User: The target is a DUF1499 domain-containing protein from a Gemmatimonadota bacterium: MTLWSALTKGAVTTAPSSDDPDLCGRTYTIPFGDVWDAVVRLTAGGLRGWKMIRWDDDTGLVEAEVHGRMLNLTSDISVSVTLDVNAQTRVDLAARKRGRWGDLGANRRRVRRFVRELDRQLNASEDQILRTGRMGSAA
The starting binder is a nanobody, numbered sequentially: EVQLVESGGGVVQPGGSLRLSCVASRILVSDRQMAWYRQTPGNQRDWLATIVSGDPTFYADSVKGRFTVSRDNAKNTVYLQMNSLRPEDTALYYCRDNVYDYWGQGTLVTVSS

In silico complex, binder last:
Amino acid sequence: MTLWSALTKGAVTTAPSSDDPDLCGRTYTIPFGDVWDAVVRLTAGGLRGWKMIRWDDDTGLVEAEVHGRMLNLTSDISVSVTLDVNAQTRVDLAARKRGRWGDLGANRRRVRRFVRELDRQLNASEDQILRTGRMGSAA
Amino acid sequence: EVQLVESGGGVVQPGGSLRLSCVASRILVSDRQMAWYRQTPGNQRDWLATIVSGDPTFYADSVKGRFTVSRDNAKNTVYLQMNSLRPEDTALYYCRDNVYDYWGQGTLVTVSS
């Protein structure tokens, strides 16, 4: 991320095809229910600064306000848990800072932290995390 | 300074009940995402239950159906009603403001026959 992007961009999204390894989200071989429960645990209590606003167990969606410690950097973050075409569990995030100035990279760091903590909560092994995106699998 | 003070811990037999209280000062619990955690020696604090603005509640699987989180805004207090207590529920119980990361000092619950 360039300094100009950090000063002017306040939004990040994940996608399996992302060129940025921190923004690929996750595809797990772990069942939807277990992944969803871990997402709820993180947003309800596992991560500092998250305030749940809206959620739906059936669609696998959480909407949250996320508050920073300094500079009052507040973002709206959504977390989506879905089944992909191969019936694997997909987790994606979208984060947008409130206001018109950039987030100094905060939302990218929050996404990276969320994914790391989700892996930890699930005790996910390397073979339970499927590689995605244009980079393909390492072989 | 924000303070969270837990109380209501004690010794209880398996199958018994306790109600824990968390009294807040210098914040209003009505506006907060308030949570309960517990900790056994040598382990990380485990999340148990959260009450969010507007009073929806969320529970860890280990306590769902047995524990109930609630709040009384007039008393600025969050409660944890614990029913059907088991020896594995023995722990130090903490109240937390999840958004701003304020913690109480904890109240000890011991479940033993």
Where does it sit?

Advisor: It covers the target's helix around V40 and A44, loop G45 to G49, and strand residues including K51, M52 and W55. All structures and binding effects here are computed and may be mistaken. Each mutant is compared with the incumbent, the best design so far.

User: Take R to E at position 32 and F to V at position 58. R32 has no steady contact; F58 rests against target V40, A44, M52 and W55. Is binding preserved, improved or reduced?

Advisor: Greatly improved, by prediction, so both edits stay. V58 keeps target M52 and W55, E32 has no steady partner, and binder D46 gains a salt bridge to target R41. A smaller side chain may ease seating, but neither edit is isolated.

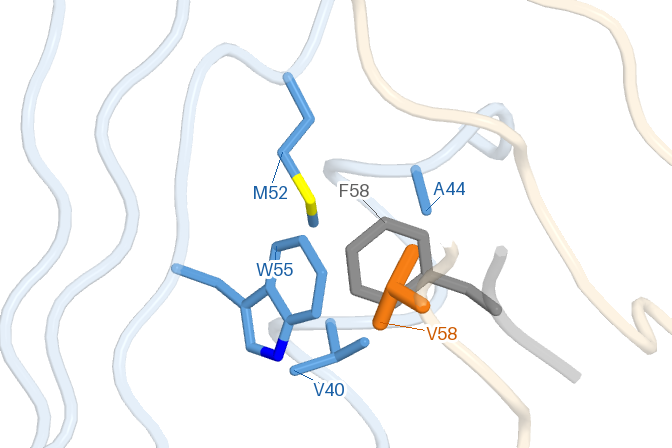
F to V at position 58 beside target V40, A44, M52 and W55, with old side chains gray, new orange and target residues blue. Throughout, dashed lines are the polar contacts of just the one model drawn; the text goes by what most predictions agree on, which may be fewer bonds.

User: Next come T to V at position 50 and V to F at position 52. T50 hydrogen-bonds to target A44's backbone; V52 touches target M52, I53 and W55. Does this mutant keep, gain or lose binding?

Advisor: It likely loses a great deal, and cannot be placed reliably. Losing the hydroxyl or adding bulk could be responsible.

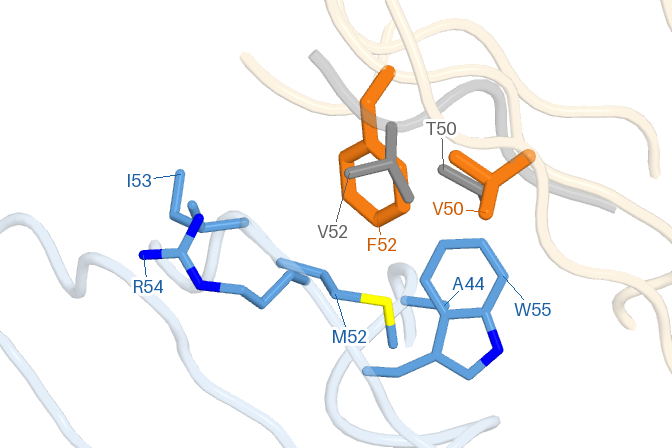
T to V at position 50 and V to F at position 52, overlaid on the earlier pose near target A44, M52 and W55.

User: With P to G at position 56, where proline lies against target W55, does it attach better?

Advisor: No, less well in the prediction. Glycine only grazes that ring, while binder D31 and Q33 gain hydrogen bonds. These contacts don't clearly explain the decline.

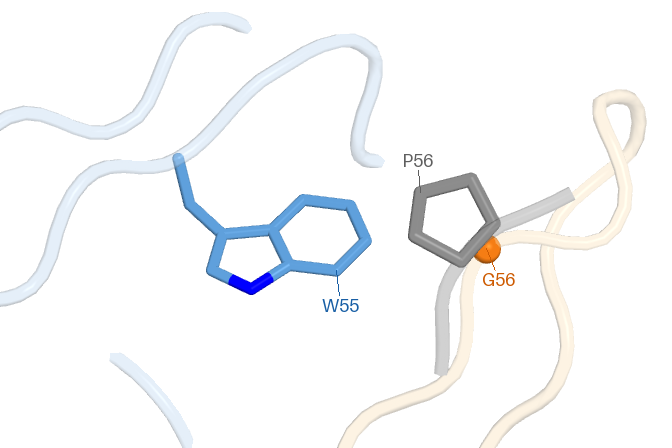
P to G at position 56 beside target W55.

User: Consider S to P at position 53 and N to T at position 98. S53 skims target K51 and M52; N98 touches target G45 and hydrogen-bonds to A44's backbone. Is this a better binder?

Advisor: Yes, it is predicted better and becomes the incumbent. P53 meets target K51, and T98 trades the A44 bond for backbone pairing with target G49. Binder D31 and Q33 gain hydrogen bonds, though D46's salt bridge goes. Proline may steady CDR2, but either edit could be helping.

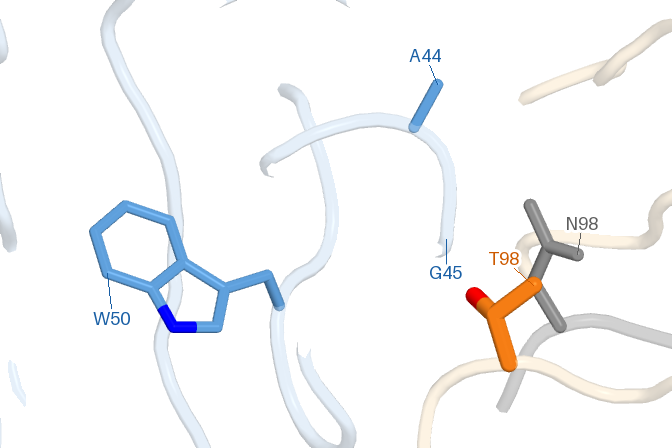
N to T at position 98 near target A44, G45 and W50.

User: Imagine T to Y at position 98 and Y to K at position 100. T98 contacts target G45 and G49; Y100 brushes target R48 and H67. How would affinity compare?

Advisor: Modelled affinity is far lower, with no dependable placement. Tyrosine may crowd the target loop, or lysine may be repelled by target R48.

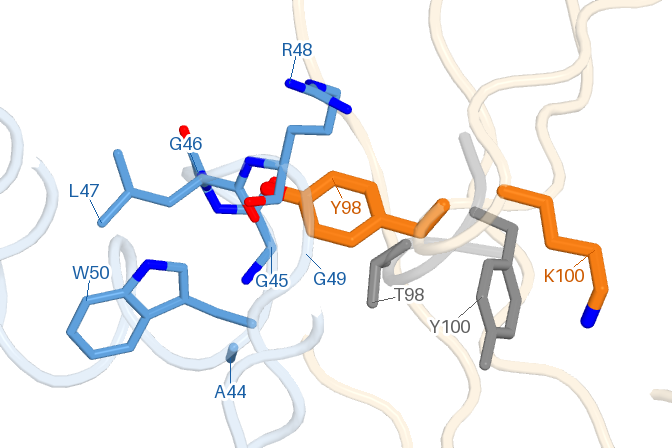
T to Y at position 98 and Y to K at position 100 along target G45 to W50.

User: What is expected from V to T at position 52 and V to A at position 99? V52 touches target W55; V99 hydrogen-bonds with target R48 and G49 and nestles against K51 and H67.

Advisor: Probably much diminished binding, and the pose is uncertain. Both edits remove nonpolar surface, which plausibly supports the fit.

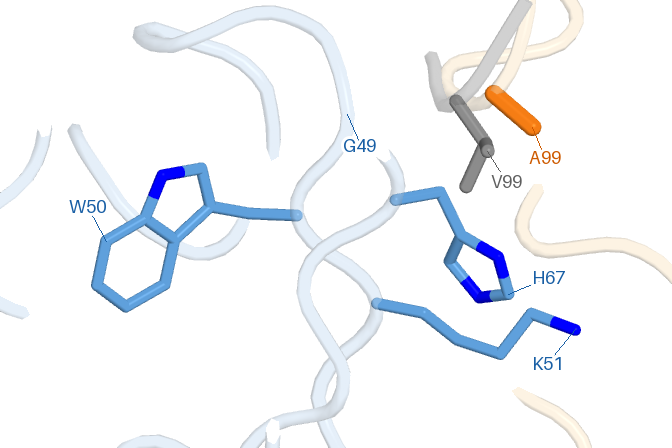
V to A at position 99, overlaid on the earlier pose near target G49, K51 and H67.

User: Return to P to G at position 56, with proline still against target W55. Is binding preserved, improved or reduced on this incumbent?

Advisor: Improved, the prediction says, and the edit is kept. Glycine again only grazes W55, but binder V58 gains contact with target M52 and W55. With P53 and T98 present, flexibility here may let CDR2 settle. The same edit can evidently depend on its background.

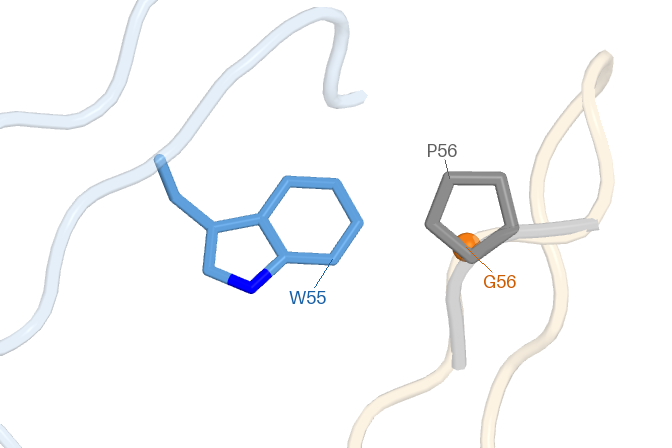
P to G at position 56 next to target W55.

User: Try T to V at position 50 and G to N at position 56. T50 touches and hydrogen-bonds to target A44; G56 skims target W55. Is binding kept, gained or lost?

Advisor: It likely weakens. N56 reaches W55, and V50 still touches A44 but cannot hydrogen-bond through its side chain. That missing bond is a plausible cause, though glycine is lost too.

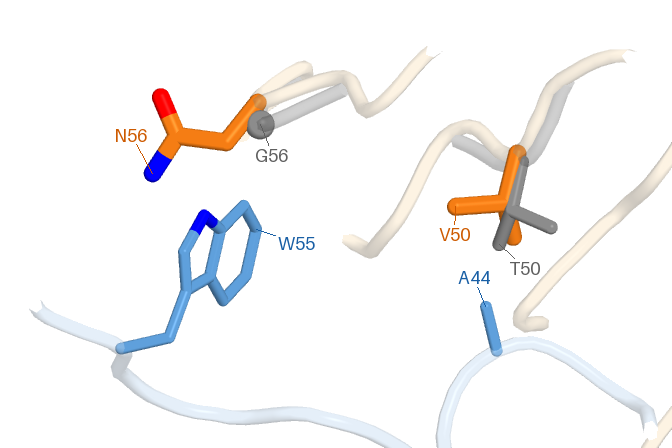
T to V at position 50 and G to N at position 56 with target A44 and W55.

User: Now Q to F at position 33 and T to N at position 57. Q33 hydrogen-bonds to the target backbone at T43, A44, W50 and M52; T57 grazes target W55. Does it attach better?

Advisor: No, it is predicted to attach far less well, without a trustworthy pose. I suspect phenylalanine, which cannot replace the amide's hydrogen bonds, although the edits come together.

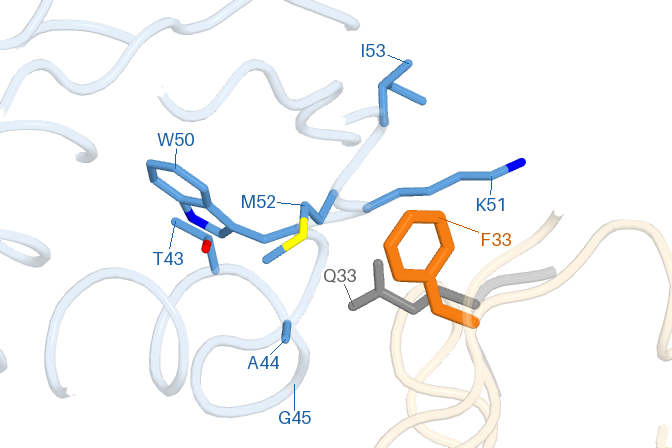
Q to F at position 33 among target T43, A44, W50 and M52.

User: Does G to S at position 56 with Y to W at position 100 make a better binder? G56 brushes target W55, and Y100 brushes target R48 and H67.

Advisor: No, they are computed to be on par, so the incumbent stays. S56 meets W55 and W100 meets H67, while binder V58 loses target M52. Gains and losses may cancel.

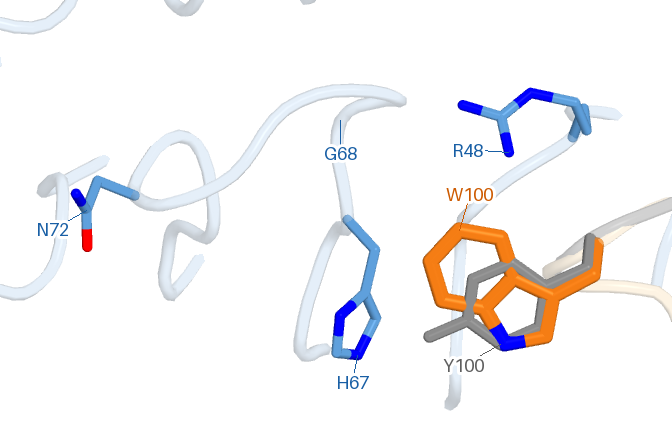
Y to W at position 100 near target R48 and H67.

User: Suppose we make V to L at position 52 and D to G at position 55. V52 touches target W55; binder D55 has no lasting contact. How does affinity compare?

Advisor: Predicted affinity is lower. L52 adds target M52, but binder V58 loses target V40 and M52; G55 has no steady partner. Leucine may displace its neighbour, or glycine may loosen the loop.

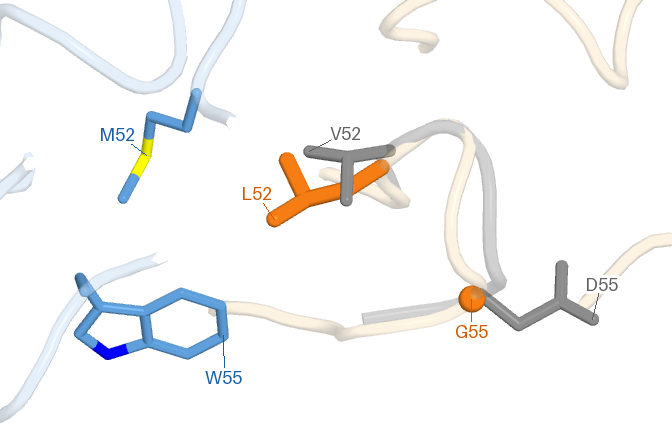
V to L at position 52 and D to G at position 55 near target M52 and W55.

User: What is expected from V to L at position 52 with V to F at position 58? V52 contacts target W55, and V58 contacts target V40, M52 and W55.

Advisor: Probably diminished binding. F58 keeps the same partners and L52 adds M52, but binder P53 loses target K51. The extra bulk may shift CDR2.

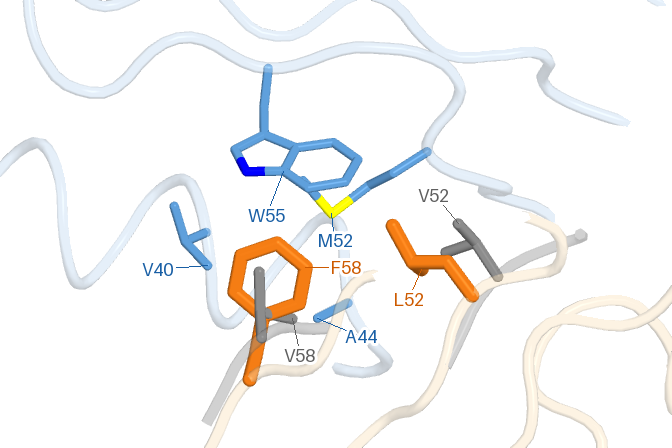
V to L at position 52 and V to F at position 58 against target V40, M52 and W55.

User: Take Y to L at position 100 and D to R at position 101. Y100 skims target R48 and H67; D101 rests against R48. Is binding preserved, improved or reduced?

Advisor: Sharply reduced, by prediction. L100 has no steady contact, and R101 puts positive charge beside target R48. Binder T98 and V99 lose hydrogen bonds to target G49 and R48, respectively. Repulsion could explain this, though losing the aromatic ring may contribute.

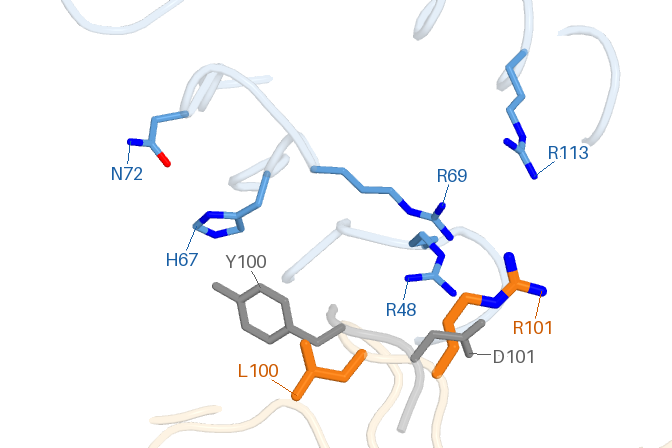
Y to L at position 100 and D to R at position 101 near target R48 and H67.

User: With T to I at position 50 and P to D at position 53, is binding kept, gained or lost? T50 hydrogen-bonds to target A44; P53 leans on target K51.

Advisor: Much is likely lost, and no reliable arrangement emerges. Isoleucine, like valine, lacks the hydroxyl, and removing proline may also unsettle CDR2.

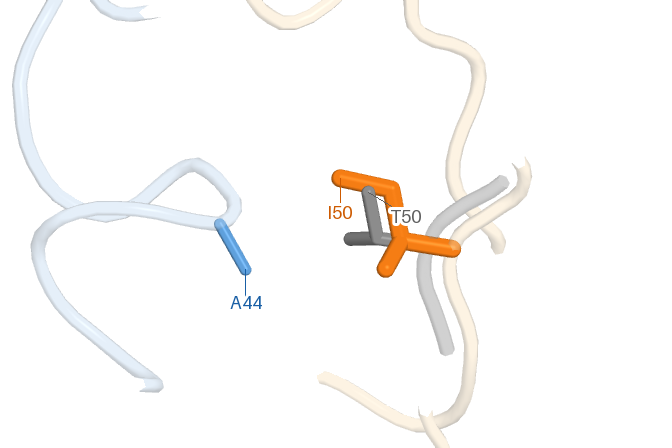
T to I at position 50 beside target A44.

User: Does it attach better after G to Q at position 56 and V to L at position 58? G56 grazes target W55; V58 touches target V40, M52 and W55.

Advisor: No, less well in the model. Q56 reaches W55 and L58 retains valine's partners, so the contacts offer no explanation.

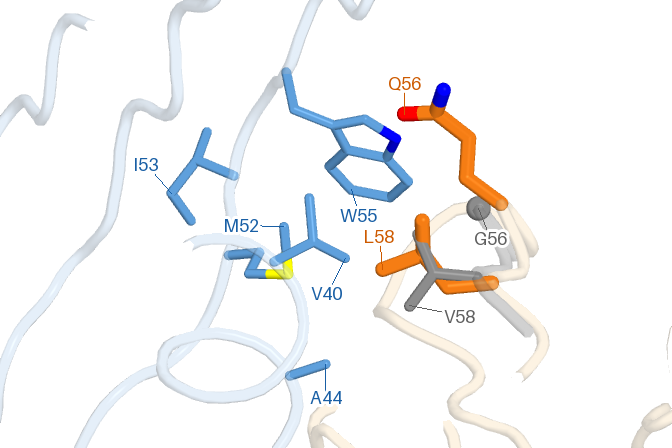
G to Q at position 56 and V to L at position 58 near target V40, M52 and W55.

User: Does V to F at position 52 alone, where valine meets target W55, give a better binder?

Advisor: No, a poorer one is predicted. F52 adds target A44 and M52, but binder Q33 and Y37 lose hydrogen bonds to target A44 and G45, respectively, and binder W47 loses A44. The ring seems to wedge its neighbours away.

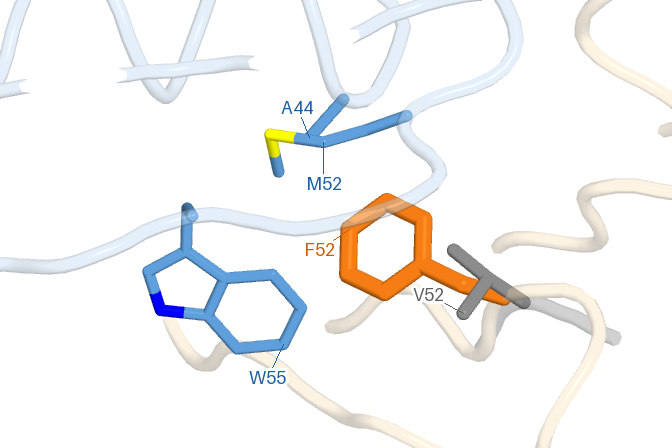
V to F at position 52 against target A44, M52 and W55.

User: Which design is best overall?

Advisor: The one carrying E32, P53, G56, V58 and T98: EVQLVESGGGVVQPGGSLRLSCVASRILVSDEQMAWYRQTPGNQRDWLATIVPGDGTVYADSVKGRFTVSRDNAKNTVYLQMNSLRPEDTALYYCRDTVYDYWGQGTLVTVSS
It is predicted to bind far better than the start, with a confidently modelled interface.

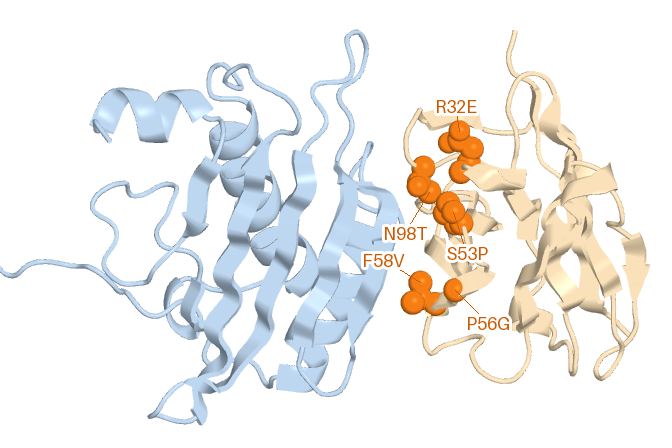
The final complex, target pale blue and binder pale orange, with changed side chains as orange spheres.

User: What does this target want from a binder?

Advisor: The predictions favor hydrogen bonds to its exposed backbone, here from the binder's Q33 amide, T50 hydroxyl, Y37 and R96. In CDR3, they favor compact T98 and V99 pairing with the target loop at G49, and acidic D101 beside target R48.

Against target V40, M52 and W55, they favor modest nonpolar side chains, valine at binder positions 52 and 58, with proline at 53 and, in that setting, glycine at 56. They disfavor extra bulk at 52, 58 or 98, nonpolar replacements at 33 or 50, and positive charge near target R48. Most of these preferences are inferred from paired edits, so individual contributions remain uncertain.